The target was the acyl-CoA thioesterase YbgC from Haemophilus influenzae.

Target sequence: MLDNGFSFPVRVYYEDTDAGGVVYHARYLHFFERARTEYLRTLNFTQQTLLEEQQLAFVVKTLAIDYCVAAKLDDLLMVETEVSEVKGATILFEQRLMRNTLMLSKATVKVACVDLGKMKPVAFPKEVKAAFHHLK

Starting minibinder sequence: MSESEAERAALLRLLRGELLDEALKPEDLERVLREHGLRNAYGRRVEIEVDDDFRPHVTVSPR

Folding the sequences together gives this model.
Amino acid sequence: MLDNGFSFPVRVYYEDTDAGGVVYHARYLHFFERARTEYLRTLNFTQQTLLEEQQLAFVVKTLAIDYCVAAKLDDLLMVETEVSEVKGATILFEQRLMRNTLMLSKATVKVACVDLGKMKPVAFPKEVKAAFHHLK
Amino acid sequence: MSESEAERAALLRLLRGELLDEALKPEDLERVLREHGLRNAYGRRVEIEVDDDFRPHVTVSPR
């Protein structure tokens, strides 16, 4: 039933595309980021509560993205997200942008937890790490 | 603005996606692609590393 993955739908709109109807390279990062945010929400974590209550933010440290096939206006895509590694201060996400069975893009995203009061990396809250370990 | 305030401002722009959008906007990405003899990023891997000042650095390689 539960696995290490989460699926989130994305429709491509005009705002995502250039004059030829092709999605801007940077917009893929937004699709992936929204999926990661919604994945956290299913685990009962929201960016706003982490920020307001703990002064924590999750920040991309590294991102590797493969651009395979261009996404276009009106595409209905699925972002598939899973966690491949959980460490004290970093979480590694593996993500794919799919149109049906065709992979348009793949990303490996390393996210760090930053304390905004101290302005430096800190360990993820134990409940966040436990949530990802529980699903594995 | 102090260095600490500048770092905080950069982090907030990074969190909002502004710095990543700038690093991958067409004119800047096109320049990087031309340095590698490419016309676009399809068929390639783009890597972004955020440094200690919260600034992204972009590289392009075969995937």

Every structure and effect described here came from a computed prediction of the interface, not from measurement.

## Step 1: Arg44His

With Arg44His, in the binder's first strand, predicted binding was stronger than for the starting design. Both residues made the same backbone hydrogen bond with target Tyr67, while binder Tyr42 lost its hydrogen bond to target Tyr28, so the contacts did not explain the gain. The edit was carried forward.

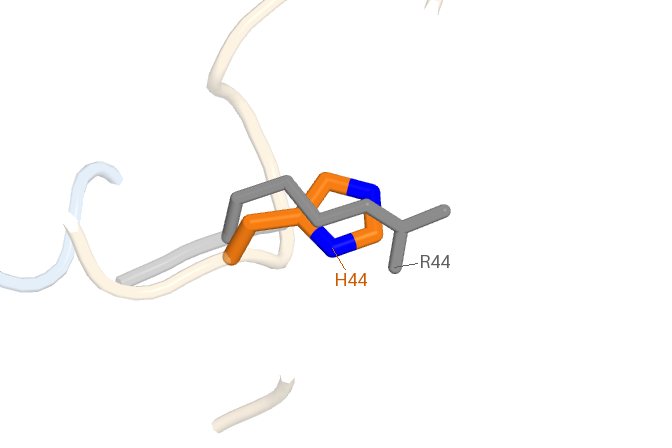
Arg44His, with the old side chain in gray and the new one in orange; target residues are blue in close-ups, but none is near enough to appear here. Throughout, dashed lines are the polar contacts of just the one model drawn; only those that persist from model to model count as bonds in the text.

## Step 2: Leu24Trp

Leu24Trp, in the second helix, made predicted binding far weaker and was dropped. The leucine had rested against target Ala26 and Leu29, and the tryptophan kept these while also reaching target Tyr67. However, binder Leu20 shifted from target Leu29 to Val60, and binder Pro26 lost target Tyr24. The bulky ring may have disturbed the fit of its neighbors.

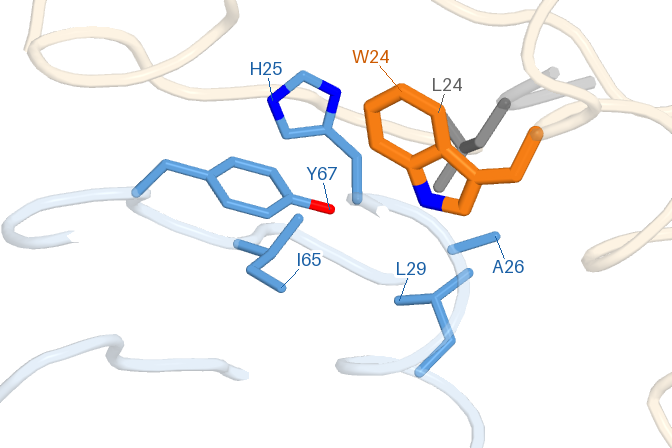
Leu24Trp among target His25, Ala26, Leu29, Ile65 and Tyr67.

## Step 3: His44Phe

His44Phe performed about as well in silico as the best design so far. Phenylalanine preserved the strand's backbone bond to target Tyr67 and added packing against that residue and target His25, but binder Ala41 lost its contacts with both. One set of contacts may simply have replaced another. His44 stayed.

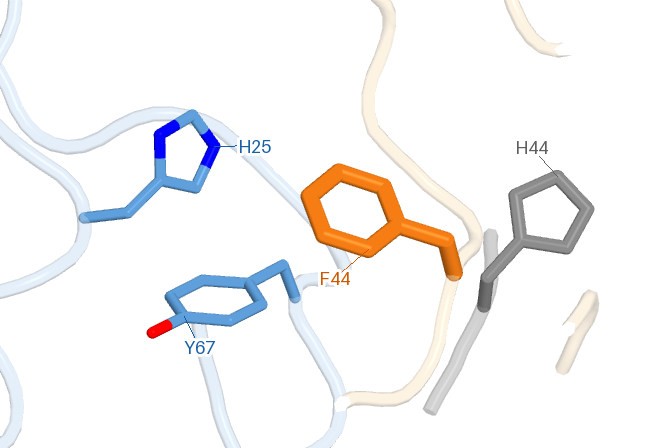
His44Phe beside target His25 and Tyr67.

## Step 4: Val46Lys

The first-strand edit Val46Lys underperformed in silico by a wide margin. Like valine, lysine made a backbone bond with target Ile65 and lay against target Tyr67, and it added a hydrogen bond to target His25. That bond probably could not repay the cost of putting a charge in a largely nonpolar spot and losing a branched residue well suited to a strand. Val46 was retained.

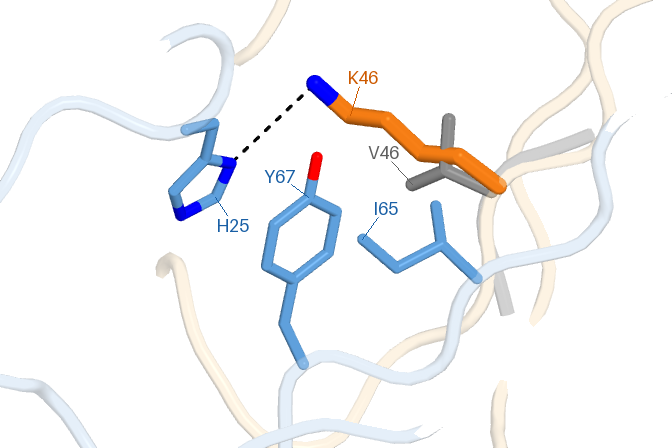
Val46Lys with target His25, Ile65 and Tyr67.

## Step 5: Leu11Ala and Ala41Ile

Together, Leu11Ala in the first helix and Ala41Ile in the loop before the first strand outperformed the best design so far in silico. Binder Leu11 had contacted target Val59, Leu116 and Met119, whereas alanine only grazed Leu116 and Met119. Ile41 met target His25 and Tyr67 as alanine had, but with a larger hydrophobic side chain, and binder Tyr42 gained a hydrogen bond to His25. Fuller packing in the loop might have contributed, though neither edit was tested alone. Both were carried forward.

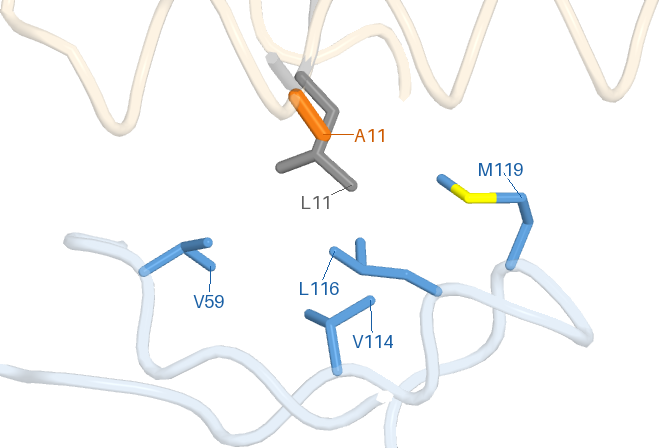
Leu11Ala near target Val59, Val114, Leu116 and Met119.

## Step 6: Phe54Tyr

Phe54Tyr, in the second strand, left predicted binding essentially unchanged. The ring kept its contact with target Met119 and extended to Val59 and Val114. Meanwhile, target Lys61 lost a hydrogen bond from binder Val50 and its salt bridge with binder Asp52, which may have offset the added packing. The edit was not kept.

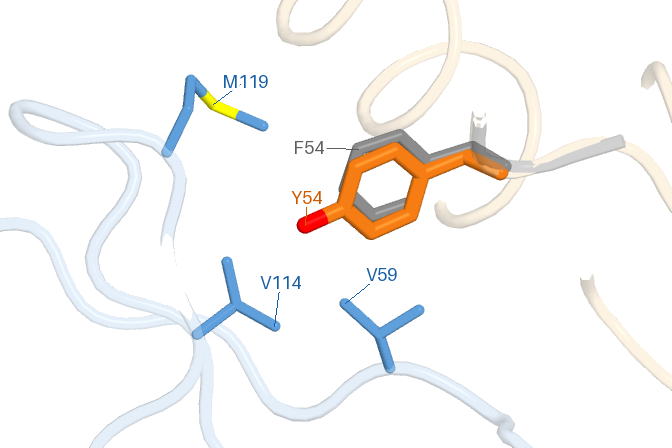
Phe54Tyr with target Val59, Val114 and Met119.

## Step 7: Leu20Val and Tyr42Asp

Predicted binding was much weaker with Leu20Val in the second helix and Tyr42Asp in the loop, and both were discarded. Valine touched target Val60 in place of target Leu29. Binder Tyr42 had hydrogen-bonded to target His25 and covered target Tyr67, Cys68, Val69 and Ala70, while the short, charged aspartate hardly reached His25 and Tyr67. Losing that aromatic cover was a plausible cost, but this step could not separate the two edits.

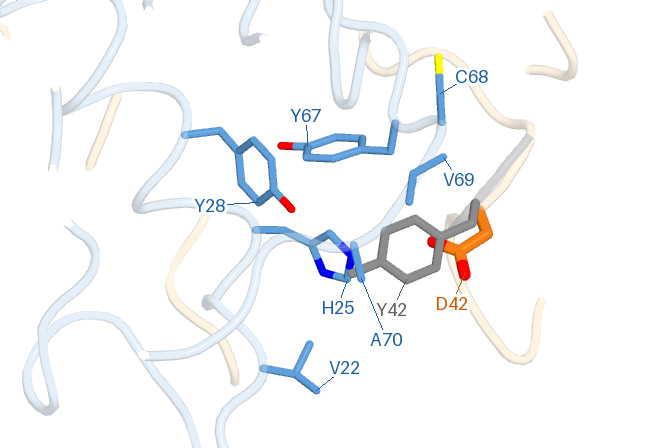
Tyr42Asp with target Val22, His25, Tyr28 and Tyr67 through Ala70.

## Step 8: Gly43Trp

Gly43Trp, at the start of the first strand, underperformed heavily in silico. Glycine had formed a backbone hydrogen bond with target Tyr67. Tryptophan only brushed that residue, and binder His44 lost its own backbone bond to it as well. Glycine allows close approaches and backbone angles that other residues resist, so the large side chain probably pried this end of the strand away. Gly43 remained.

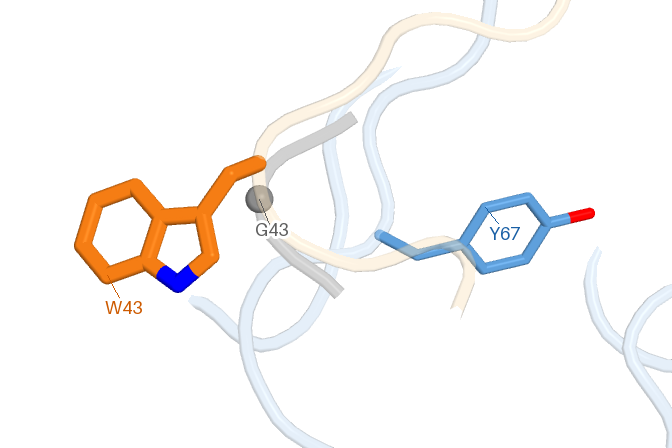
Gly43Trp next to target Tyr67.

## Step 9: Leu24Val

Leu24Val gave far weaker predicted binding than the best design so far and was set aside. Valine still reached target Ala26 and Leu29, but binder Leu20 lost target Leu29 and binder Pro26 lost target Tyr24, just as with tryptophan. Since both a larger and a smaller side chain disrupted these contacts, leucine's size and shape appeared to help seat the second helix.

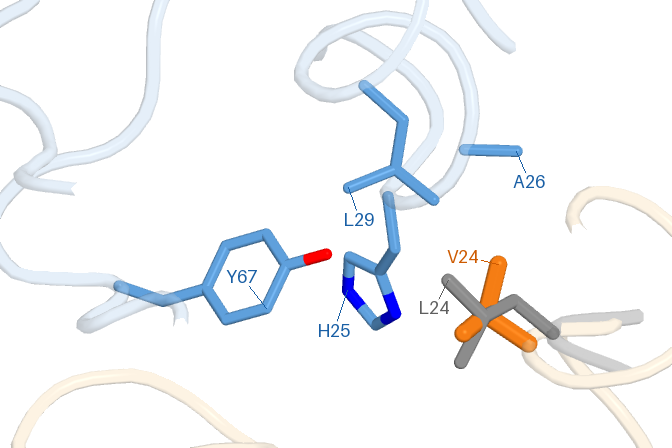
Leu24Val among target His25, Ala26, Leu29 and Tyr67.

## Step 10: Arg8Tyr

In the first helix, Arg8Tyr weakened predicted binding. Tyrosine maintained the packing against target Leu116 and Met119 but lacked arginine's hydrogen bond to the Leu116 backbone. Binder Tyr42 also lost its bond to target His25. A long, flexible hydrogen-bond donor seemed to suit this target loop better than a ring, and Arg8 was kept.

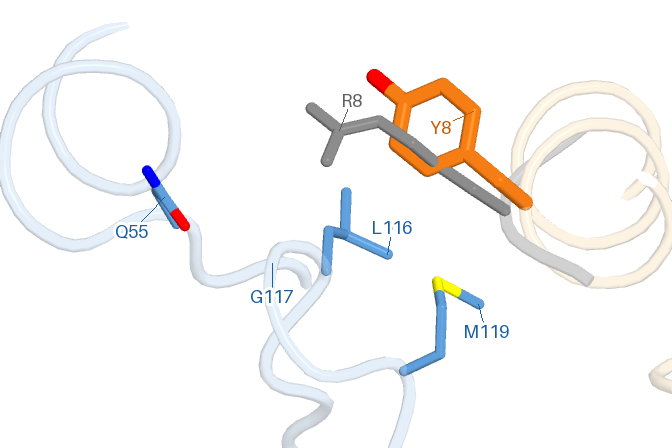
Arg8Tyr with target Gln55, Leu116, Gly117 and Met119.

## Step 11: Glu7Arg

Glu7Arg, also in the first helix, slightly outperformed the best design so far in silico and was carried forward. Glutamate had only leaned against target Met119, while arginine held that contact and added a hydrogen bond to its backbone. Unlike glutamate, arginine can donate to a backbone carbonyl, which likely accounted for the small gain.

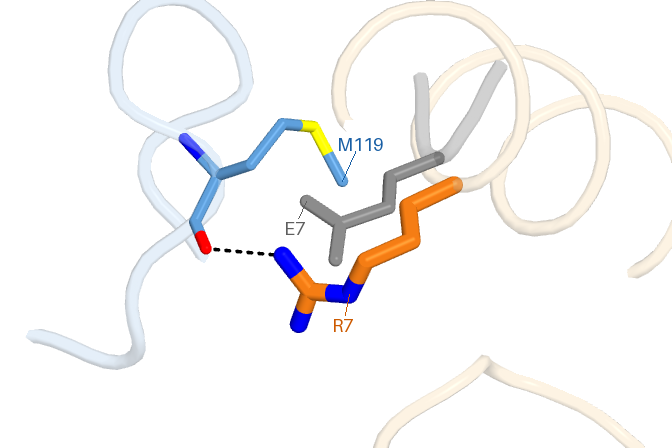
Glu7Arg beside target Met119.

## Step 12: Asp21Val

Predicted binding became weaker with Asp21Val in the second helix. Aspartate's hydrogen bond to target His30 gave way to nonpolar contact with target Ala26 and His30, and binder Leu14 and Phe54 both lost touch with target Val59. The histidine appeared to be better served by a polar partner. Asp21 stayed.

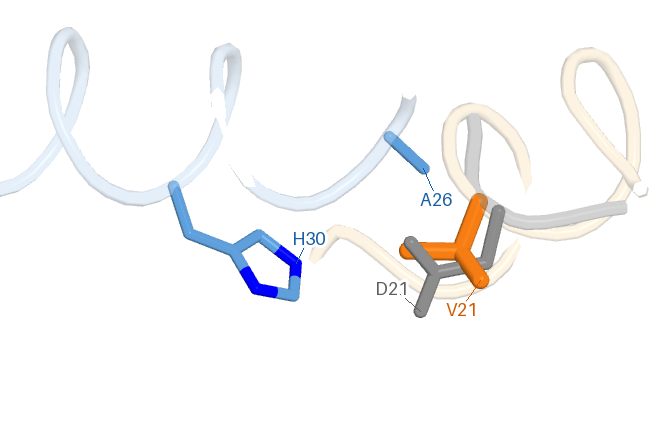
Asp21Val near target Ala26 and His30.

## Step 13: Leu15Gln

Leu15Gln, in the first helix, made little difference to predicted binding and was not adopted. Leucine had sat against target Ala57 and Val59, whereas glutamine hydrogen-bonded to the backbone of target Phe58. The new bond may have balanced the losses, which included the bond from binder Arg8 to target Leu116.

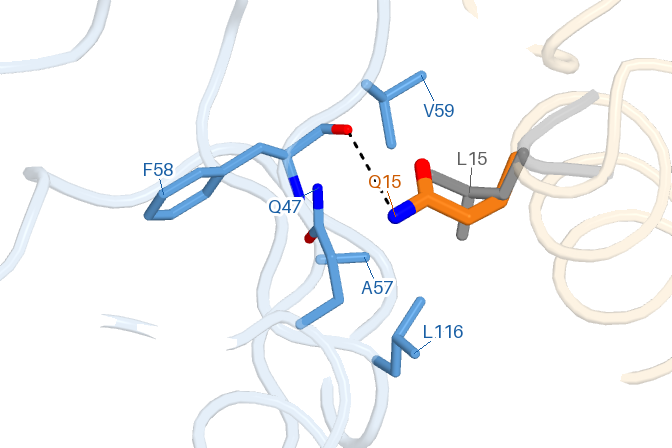
Leu15Gln with target Gln47, Ala57, Phe58, Val59 and Leu116.

## Step 14: Leu15Gln and Leu20Val

Combining Leu15Gln with Leu20Val produced a design that greatly underperformed in silico, and neither edit was kept. Here glutamine retained the contacts with target Ala57 and Val59 and bonded to target Gln47, and valine still touched target Leu29. Elsewhere, binder Leu14 lost target Val59, and binder Tyr42 lost its bond to target His25 and its contact with Cys68. Because Leu15Gln alone had been neutral, the drop pointed to Leu20Val or to the combination. Both designs with Val20 fared far worse, although that edit was never tried alone.

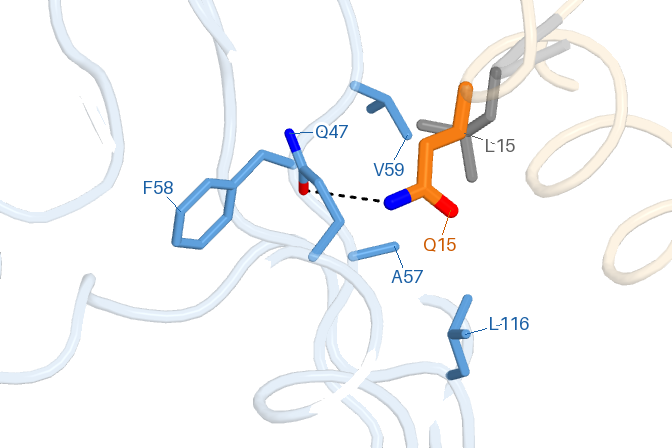
Leu15Gln in the paired edit, with target Gln47, Ala57, Phe58, Val59 and Leu116.

## Step 15: Val50Ser

With Val50Ser in the first strand, predicted binding held about level. Serine gave up valine's packing against target Val60 and Lys61 but hydrogen-bonded to the Val60 backbone, and binder Asp52 lost its salt bridge to Lys61. The bonds from the binder's backbone to Lys61 survived, suggesting that they mattered more than this side chain. Val50 was retained.

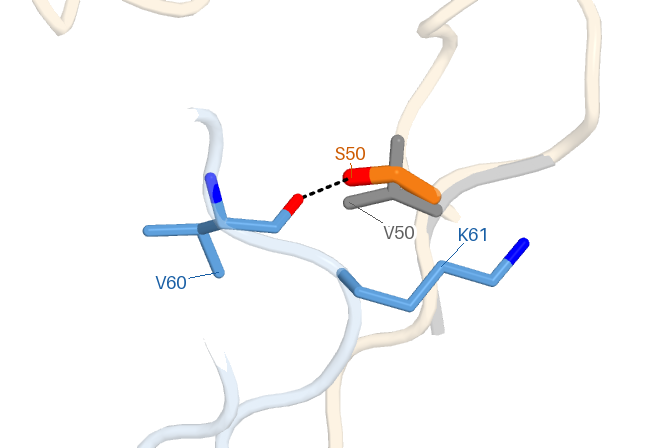
Val50Ser beside target Val60 and Lys61.

## Step 16: Ser4Tyr and Phe54Met

Ser4Tyr in the first helix and Phe54Met in the second strand roughly matched the best design so far in silico. Serine had scarcely reached target Met119, while tyrosine lay along target Gly117, Lys118 and Met119 and bonded to the backbones of Leu116 and Gly117. Methionine gave up most of the phenylalanine's contact with target Val59, Val114 and Met119. The edits may have canceled out, or each may have mattered little. Neither was carried forward.

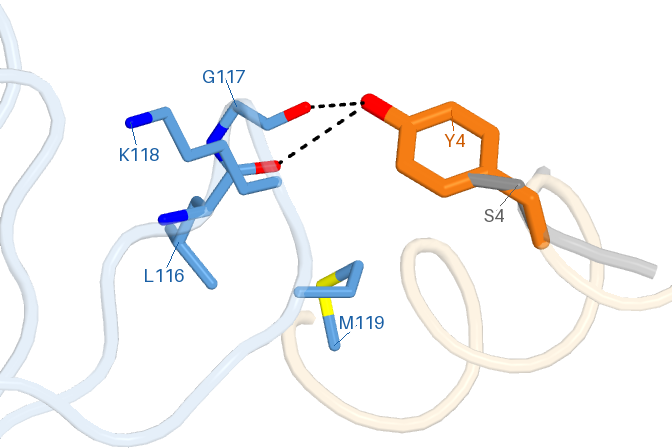
Ser4Tyr with target Leu116, Gly117, Lys118 and Met119.

## The best design and what the predictions favored

The best design overall carried Glu7Arg, Leu11Ala, Ala41Ile and Arg44His. Its predicted binding was far stronger than that of the start, and its interface was modeled with confidence.

Final sequence: MSESEARRAAALRLLRGELLDEALKPEDLERVLREHGLRNIYGHRVEIEVDDDFRPHVTVSPR

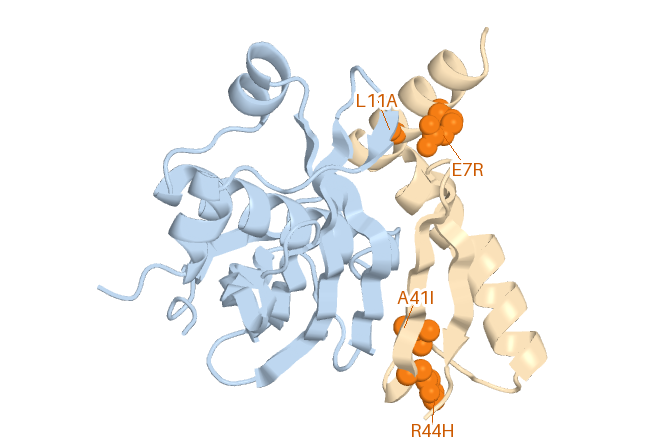
The whole final complex, with the target in pale blue, the binder in pale orange and the side chains that differ from the start as orange spheres.

The predictions favored a binder strand paired with the target's, using the backbones of binder Gly43, His44, Val46, Ile48 and Val50 against target Tyr67, Ile65, Leu63 and Lys61. Along that binder strand they preferred glycine at 43 and nonpolar valine at 46, while accepting histidine or phenylalanine at 44 and valine or serine at 50. Next to it, the best design covered target His25 and Tyr67 with hydrophobic Ile41 and aromatic Tyr42, though both positions were varied only in paired edits.

Against the target helix bearing Ala26, Leu29 and His30, the predictions favored binder leucine at 24, probably leucine at 20, and a hydrogen-bonding aspartate at 21. At target Leu116 and Met119, they favored binder arginines at 8 and, slightly, at 7, each reaching the target's backbone. Binder positions 15 and 54 were more forgiving.

The changes to avoid, by these predictions, were bulk at binder position 43, lysine at 46, a larger or smaller side chain at 24, and trading the hydrogen bonds at 8 or 21 for packing alone. Shortening Leu20 and replacing the Tyr42 ring with a small acid also looked risky, on less direct evidence.